The target was the ATP synthase epsilon chain, and the binder was a minibinder of 83 residues.

Target sequence: MELHLNLVSMTHKNICEKIKSIKVPGIEGGLNIYPQHTPLLTTIKPGIISITKSNNTIKNIYISSGILEVQPFLITILGKTVLQKKDIDAEKTKKNIFIIKKYINNTQLFSKKIKMLHELEKQLAQLKLLNISNI

Starting binder sequence: MSIKEKAKEFIKNNKDLLNLEGSTREQVKKVLKAVLDILGSQYSFDKDQLIDLFDDDNDEQNLDFYKRVVGVVIKRLIRIVDD

Backbone model:
Amino acid sequence: MELHLNLVSMTHKNICEKIKSIKVPGIEGGLNIYPQHTPLLTTIKPGIISITKSNNTIKNIYISSGILEVQPFLITILGKTVLQKKDIDAEKTKKNIFIIKKYINNTQLFSKKIKMLHELEKQLAQLKLLNISNI
Amino acid sequence: MSIKEKAKEFIKNNKDLLNLEGSTREQVKKVLKAVLDILGSQYSFDKDQLIDLFDDDNDEQNLDFYKRVVGVVIKRLIRIVDD
Repeated sequence: MELHLNLVSMTHKNICEKIKSIKVPGIEGGLNIYPQHTPLLTTIKPGIISITKSNNTIKNIYISSGILEVQPFLITILGKTVLQKKDIDAEKTKKNIFIIKKYINNTQLFSKKIKMLHELEKQLAQLKLLNISNI
Repeated sequence: MSIKEKAKEFIKNNKDLLNLEGSTREQVKKVLKAVLDILGSQYSFDKDQLIDLFDDDNDEQNLDFYKRVVGVVIKRLIRIVDD
């Protein structure tokens, strides 16, 4: 049995294919989704989507935020920013992490600290994707 | 009032707004908030992350994407009424 994946993003990284399973970074933790999963509608936090293809190879992509809708044989993902490993500049990502951490340590405004922690989570996830081995 | 009754009332009273065609970014955001309030804690939504999709620095080129996101949430509300 297979899932139909329909992933659409504002960064024009679209995926429309049949897959065996998918792992998505949900708000309460990673969600592993197989065919016949019960209906689910939830948000996606910054992290890595892991797609297990029909040939059992795994494709890993970054997602910044979005919405996940699950039906028994259909997965719909609407993502704001979706990046492949090749789309990520390692040096810029590391520089951004350093700058953000410095800002968080020096800011007194709680609302700005929360926003910067969200940005840090995004950058850390991008760096994590760069360190994942290819197929 | 049950979630089904709240959803029926909201859909009946806001039929034109739920179309989203021609809606401004602010109107789309208001619809999202209203639907999420009806859906409640039954669905694992992070309101802050969904509002982040409507990033204040984004221009109108992202409006079609936001309408797609809100459309998915509206379809879930409608399914509750139909069940």

All structures and binding outcomes described here were computed, not measured: a structure prediction model judged the interface of each variant, and the differences in binding are differences in that judgement.

The first design carried two changes to the starting binder, leucine 50 to serine on helix 3 and valine 69 to phenylalanine on helix 4. Scoring the pair suggested poorer binding to the target, and the starting binder remained the incumbent. Leu50 had packed against the target's Thr43, and Val69 against the target's Ile67 and Leu78; neither replacement was placed with any confidence. Serine, small and polar, probably gave up apolar contact at position 50, but the two effects cannot be separated.

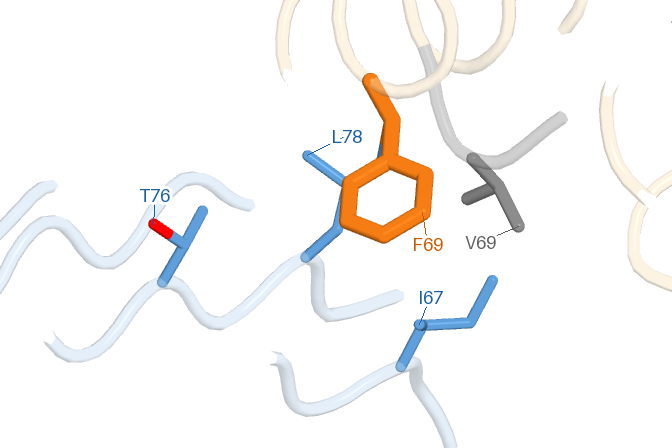
Close-up of the valine 69 to phenylalanine change, with the old side chain in gray, the new one in orange and the target's Ile67, Thr76 and Leu78 in blue. Each close-up shows one of several predicted models, with close polar atoms joined by dashes; some don't hold up in repeat predictions, and the text doesn't count them.

The second design made one change, arginine 76 to histidine, on helix 4. Against the incumbent, it was predicted to leave the binder a better binder, and it was carried forward. Arg76 had packed only on the target's Leu41. His76 packed on the target's Pro39, Leu40, Leu41 and Glu69, and formed a hydrogen bond with Glu69. The likely reason is that the flat histidine ring could lie against apolar neighbors while still offering a polar group to the glutamate. Elsewhere, the binder's Tyr43, Phe45 and Phe65 each gained a contact.

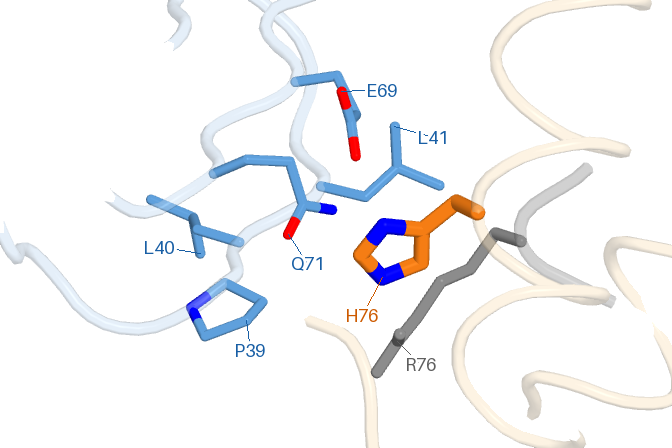
Close-up of the arginine 76 to histidine change, with the target's Pro39, Leu40, Leu41, Glu69 and Gln71.

The third design combined phenylalanine 45 to isoleucine and aspartate 56 to threonine, both in loops, with phenylalanine 65 to leucine on helix 4. Benchmarked against the incumbent, the variant ranked lower for predicted binding and was set aside. Thr56 could not keep the salt bridge that Asp56 had made with the target's Lys80. Leu65 held only the target's Met10, whereas Phe65 had also covered Val8, Ser9, Leu78 and Gly79. Ile45 exchanged Thr42 and Thr43 for Leu41. The loss of a charge pair and of aromatic surface plausibly contributed, in unknown shares.

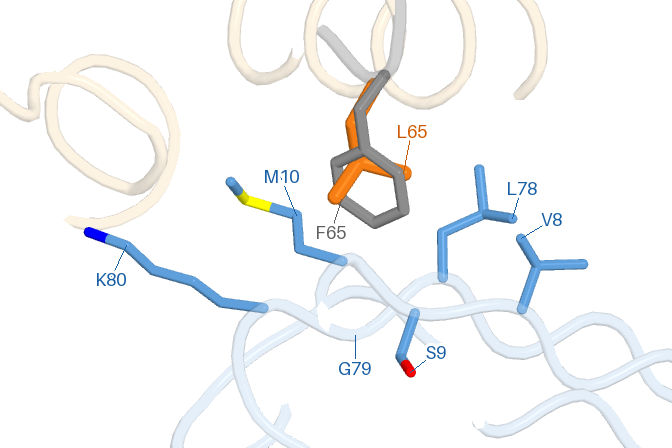
Close-up of the phenylalanine 65 to leucine change, with the target's Val8, Ser9, Met10, Leu78, Gly79 and Lys80.

The fourth design changed glutamine 49 to threonine on helix 3, and phenylalanine 65 to isoleucine and histidine 76 to lysine on helix 4. It was expected to associate with the target far less readily than the incumbent, which stayed in place. None of the three new side chains was placed confidently. Gln49 had made only a marginal contact with the target's Ser65, so the larger losses were the broad packing of Phe65 and the contacts of His76 around Leu41 and Glu69. Lysine's positive charge should in principle suit Glu69, which suggests that charge alone did not account for histidine's value.

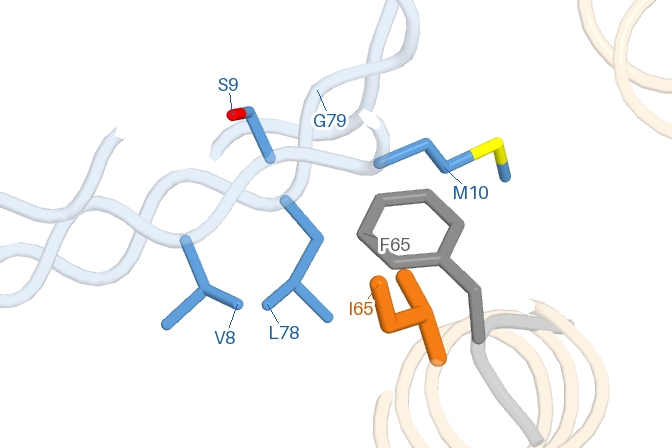
Close-up of the phenylalanine 65 to isoleucine change, with the target's Val8, Ser9, Met10, Leu78 and Gly79.

The fifth design changed lysine 15 to phenylalanine on helix 1, and serine 44 to proline and phenylalanine 45 to leucine in the loop before helix 3. Together these changes seemed to help predicted binding, and all three were carried forward. Pro44 kept the backbone hydrogen bonding to the target's Thr42, added a backbone pairing with Thr43, and packed on Ile27, Glu28 and Thr42. Leu45 packed on Leu41 and Thr42 in place of Thr42 and Thr43. Position 15 had no steady target contact before or after. Proline's rigidity may have favored the loop's bound shape, though no single change can be credited.

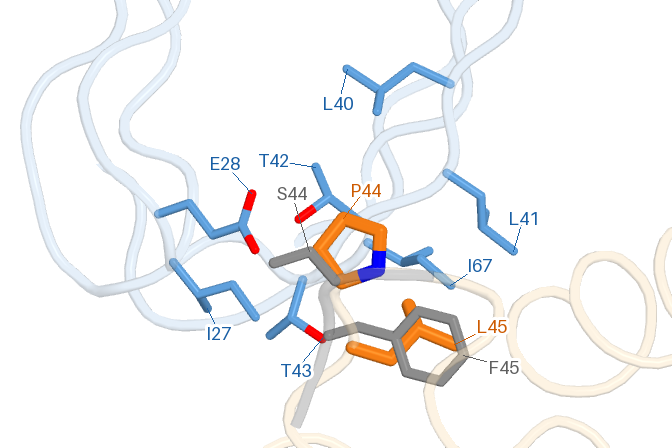
Close-up of the serine 44 to proline and phenylalanine 45 to leucine changes, with target residues including Ile27, Glu28, Leu41, Thr42 and Thr43.

The sixth design made two changes on helix 3, glutamine 49 to methionine and leucine 53 to methionine. Scoring them suggested better binding to the target, and both were carried forward. Gln49 had touched the target only marginally; Met49 packed on Thr43, Lys45, Pro46 and Ser65. Met53 exchanged Ser65 for Gly66, still packed on Lys80, and kept its backbone hydrogen bond to Lys80. Methionine's long, flexible, apolar side chain probably suited this uneven surface, most visibly at position 49.

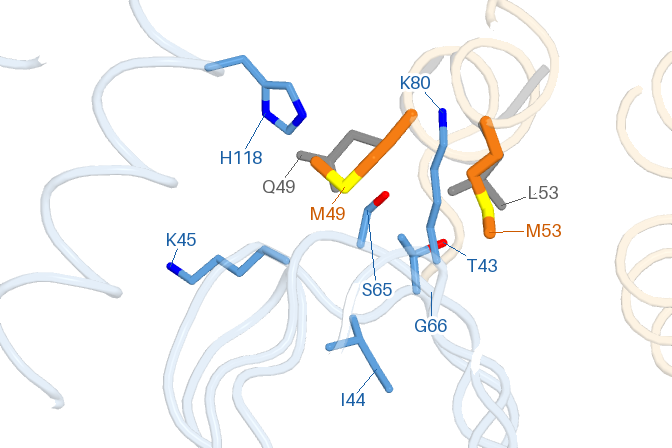
Close-up of the glutamine 49 to methionine and leucine 53 to methionine changes, with target residues including Thr43, Lys45, Ser65, Gly66 and Lys80.

The seventh design changed proline 44 to lysine in the loop, methionine 53 to arginine on helix 3 and phenylalanine 65 to tryptophan on helix 4. Against the incumbent, it was predicted to leave the binder a poorer binder, and it was not adopted. Lys44 gained a salt bridge with the target's Glu28 but lost packing on Ile27 and Thr42. Trp65 kept its neighbors and added a side-chain hydrogen bond to the backbone of Gly79. Arg53, however, lost all steady contact, perhaps because its positive charge was unwelcome near the target's Lys80.

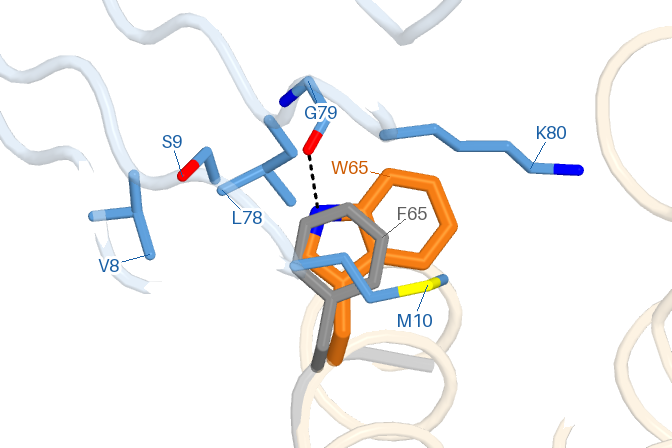
Close-up of the phenylalanine 65 to tryptophan change, with the target's Val8, Ser9, Met10, Leu78, Gly79 and Lys80.

The eighth design changed aspartate 52 to glutamate on helix 3, and arginine 68 to lysine and valine 72 to methionine on helix 4. Benchmarked against the incumbent, the variant ranked higher for predicted binding, and all three changes were carried forward. The first two preserved charge and altered only marginal contacts. At position 72 the difference was broad: Val72 had packed on the target's Glu69 alone, while Met72 reached Leu41, Ile67, Glu69, Thr76 and Leu78. Methionine's extra length is the likeliest source of the gain, although it was not tested alone.

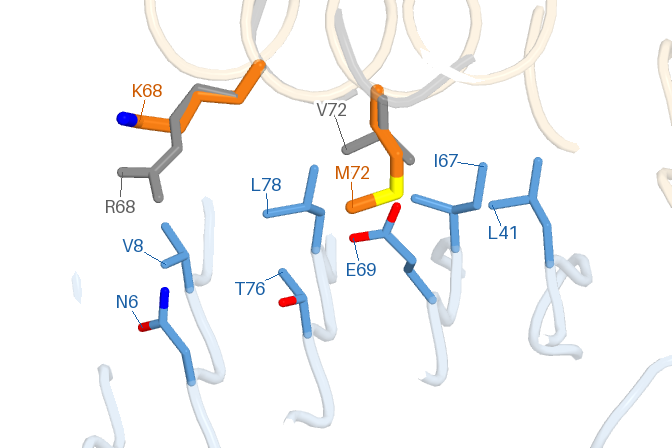
Close-up of the valine 72 to methionine and arginine 68 to lysine changes, with target residues including Leu41, Ile67, Glu69, Thr76 and Leu78.

The ninth design changed leucine 17 to lysine on helix 1, aspartate 48 to glutamate on helix 3 and tyrosine 66 to phenylalanine on helix 4. It was expected to associate with the target about as readily as the incumbent, which was retained. Positions 17 and 48 had no steady target contact in either version. Phe66 packed on the target's Met10 just as Tyr66 had, which suggests that the ring mattered there more than the hydroxyl.

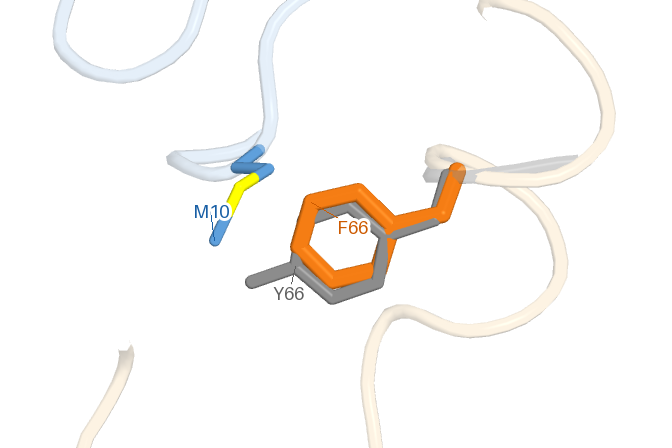
Close-up of the tyrosine 66 to phenylalanine change, with the target's Met10.

The tenth design changed lysine 29 to tyrosine on helix 2, and tyrosine 43 to phenylalanine and aspartate 46 to arginine in the loop before helix 3. Together the changes seemed to hurt predicted binding badly, and the incumbent stood. Position 29 had no steady target contact. Phe43 lost Tyr43's packing on the target's Leu41, and Arg46 lost Asp46's packing on Ile27 and Thr43 while keeping the backbone hydrogen bond to Thr43. The bulk and reversed charge of arginine may have fitted this loop poorly, but the loss at position 43 is an equally open explanation.

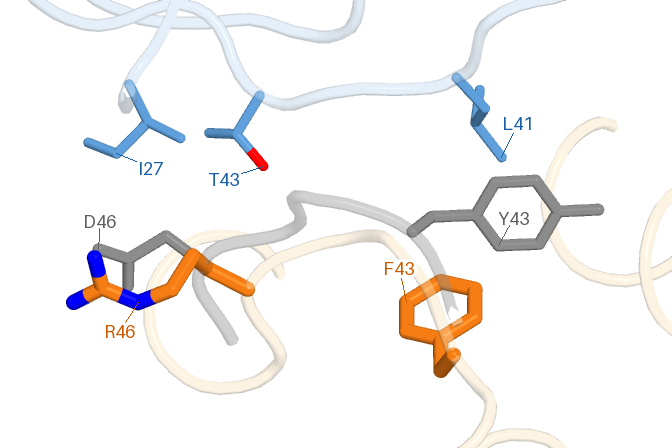
Close-up of the aspartate 46 to arginine and tyrosine 43 to phenylalanine changes, with the target's Ile27, Leu41 and Thr43.

The eleventh design changed leucine 18 to isoleucine on helix 1 and leucine 32 to alanine on helix 2. Scoring these changes suggested poorer binding to the target, so neither was kept. Neither position had a steady target contact, and the only loss at the interface was the packing of the binder's Leu45 on the target's Ile67. The contacts therefore explain little; altered apolar packing within the binder itself is one possibility.

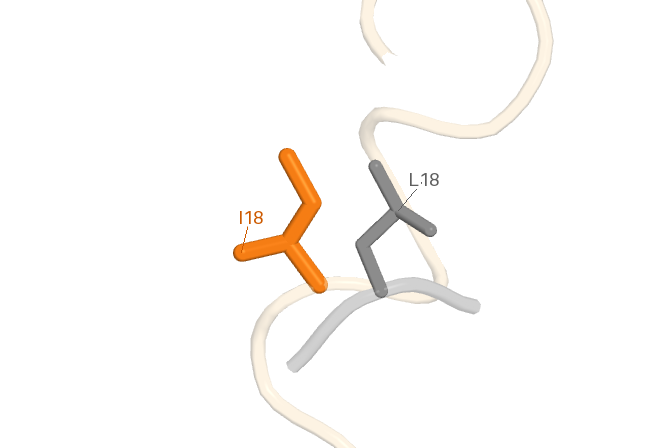
Close-up of the leucine 18 to isoleucine change, where no target residue lies close enough to be drawn.

The twelfth design changed leucine 50 to methionine on helix 3, and phenylalanine 65 to tryptophan and methionine 72 to asparagine on helix 4. Against the incumbent, it was predicted to leave the binder a much poorer binder, and it was rejected. Met50 packed on the target's Ile67, and Trp65 again hydrogen bonded to the backbone of Gly79. Asn72 gained a hydrogen bond to Glu69 but kept packing only on Leu78. Replacing a long apolar side chain with a short polar one probably cost more than that bond returned.

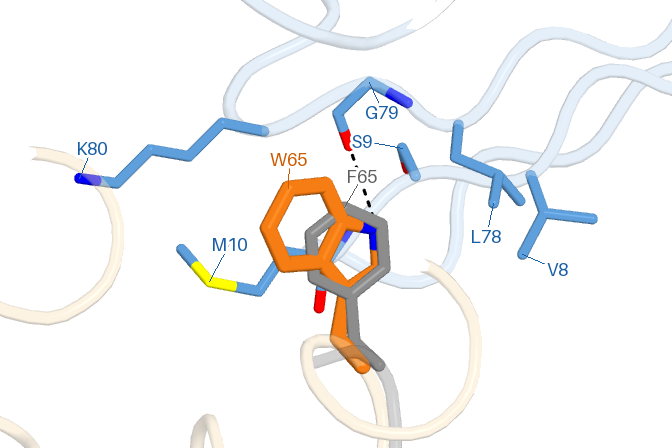
Close-up of the phenylalanine 65 to tryptophan change, with the target's Val8, Ser9, Met10, Leu78, Gly79 and Lys80.

The thirteenth design changed methionine 49 to leucine and leucine 50 to lysine on helix 3, and asparagine 58 to aspartate in a loop. Benchmarked against the incumbent, the variant ranked far lower for predicted binding and was dropped. Leu49 still packed on the target's Thr43, exchanging Lys45 for Ile67. Lys50 lost the light contacts that Leu50 had made with Thr43, Gly66 and Ile67, and position 58 touched nothing steadily. A charged side chain in place of an apolar one at position 50 is a plausible cause.

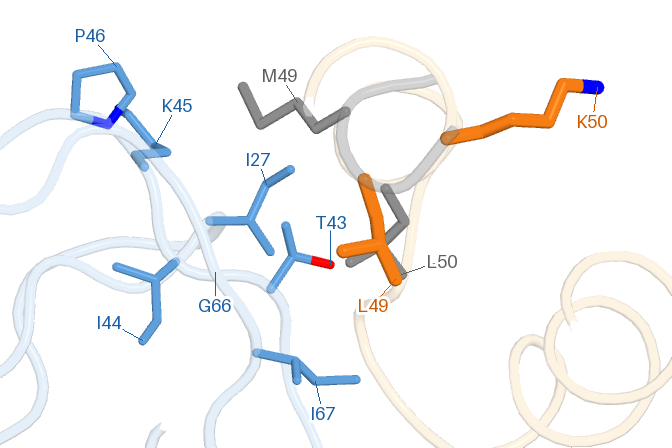
Close-up of the methionine 49 to leucine and leucine 50 to lysine changes, with target residues including Thr43, Lys45, Gly66 and Ile67.

The fourteenth design changed aspartate 56 to isoleucine in a loop, and methionine 72 to lysine and arginine 79 to histidine on helix 4. It was expected to associate with the target far less readily than the incumbent, which remained. Ile56 and His79 lost the salt bridges that Asp56 and Arg79 had made with the target's Lys80 and Glu69. Lys72 formed its own salt bridge with Glu69 but no longer packed on Leu41, Ile67 or Leu78. One new charge pair probably could not offset two lost ones and the missing apolar contact.

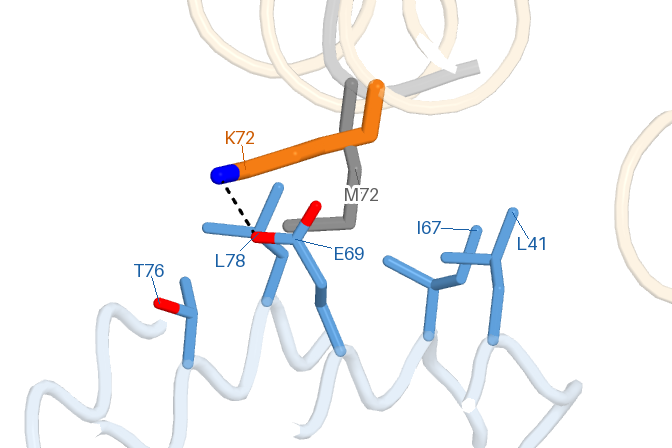
Close-up of the methionine 72 to lysine change, with the target's Leu41, Ile67, Glu69, Thr76 and Leu78.

The fifteenth design changed leucine 50 to valine on helix 3 and tyrosine 66 to phenylalanine on helix 4. The pair seemed to hurt predicted binding severely, and the incumbent was kept. Val50 packed on the target's Ile67, but Phe66 this time lost Met10, and the binder's Lys75 lost its salt bridge with Glu69. Since phenylalanine 66 had been tolerated in an earlier combination, the shorter valine is the likelier culprit, though the contacts do not settle it.

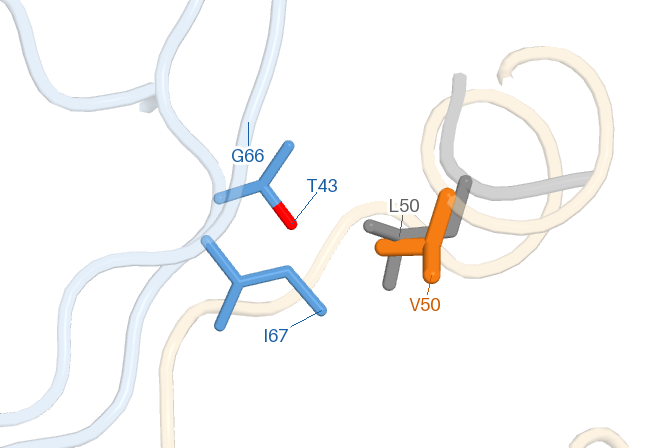
Close-up of the leucine 50 to valine change, with the target's Thr43, Gly66 and Ile67.

The sixteenth design changed tyrosine 43 to tryptophan and proline 44 to tyrosine in the loop, and tyrosine 66 to phenylalanine on helix 4. Scoring the trio suggested much poorer binding to the target, and the incumbent was unchanged. Trp43 lost the packing on the target's Leu41. Tyr44 kept its backbone hydrogen bonds and most of its packing, and Phe66 still met Met10. The binder's His76, however, lost both its packing on and its hydrogen bond to Glu69. Tryptophan's greater bulk may have disturbed the loop.

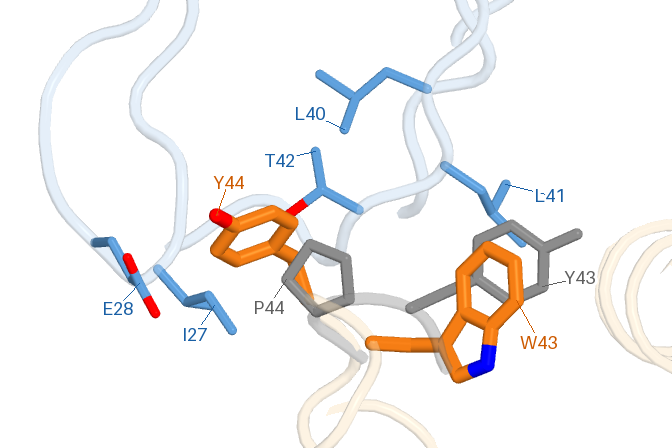
Close-up of the proline 44 to tyrosine and tyrosine 43 to tryptophan changes, with the target's Ile27, Glu28, Leu40, Leu41 and Thr42.

The best design overall was therefore the eighth, which joined glutamate 52, lysine 68 and methionine 72 to the changes already accumulated. It was predicted to bind far better than the starting binder.

Final binder sequence: MSIKEKAKEFIKNNFDLLNLEGSTREQVKKVLKAVLDILGSQYPLDKDMLIEMFDDDNDEQNLDFYKKVVGMVIKHLIRIVDD

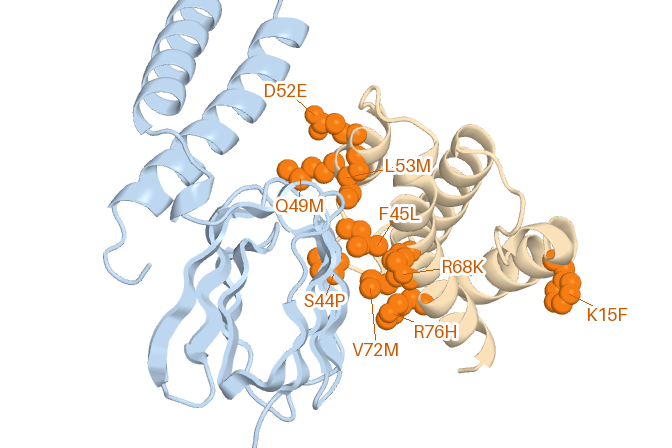
The whole final complex, with the target in pale blue, the binder in pale orange and the side chains that differ from the start as orange spheres.

Taken together, the predictions favor a binder that meets this target with a mostly apolar surface edged by well-placed charges. On helix 4, position 65 favored phenylalanine against the target's Met10, Leu78 and Gly79; leucine, isoleucine and tryptophan appeared there only in poorer combinations. Position 72 favored methionine, whose reach asparagine and lysine did not match. Histidine 76, the one change tested alone, was favored over arginine beside Leu41 and Glu69. Position 66 needed an aromatic ring, and phenylalanine was tolerated in one combination.

On helix 3, methionine was favored at positions 49 and 53, and leucine at position 50, where serine, methionine, lysine and valine all came with losses. In the preceding loop, Tyr43, Pro44, Leu45 and Asp46 formed the favored set along the target's Ile27 and its Leu41 to Thr43 stretch. Charge belonged at the edges: Asp56 facing Lys80, and Lys75 and Arg79 facing Glu69.

What the predictions advise against is trading broad apolar packing for a single polar contact, placing a positive charge near Lys80, and removing the salt bridges at the rim. Apolar residues away from the interface, such as Leu18 and Leu32, also deserve caution. Most of these changes were tested in groups, so the preferences at individual positions remain provisional.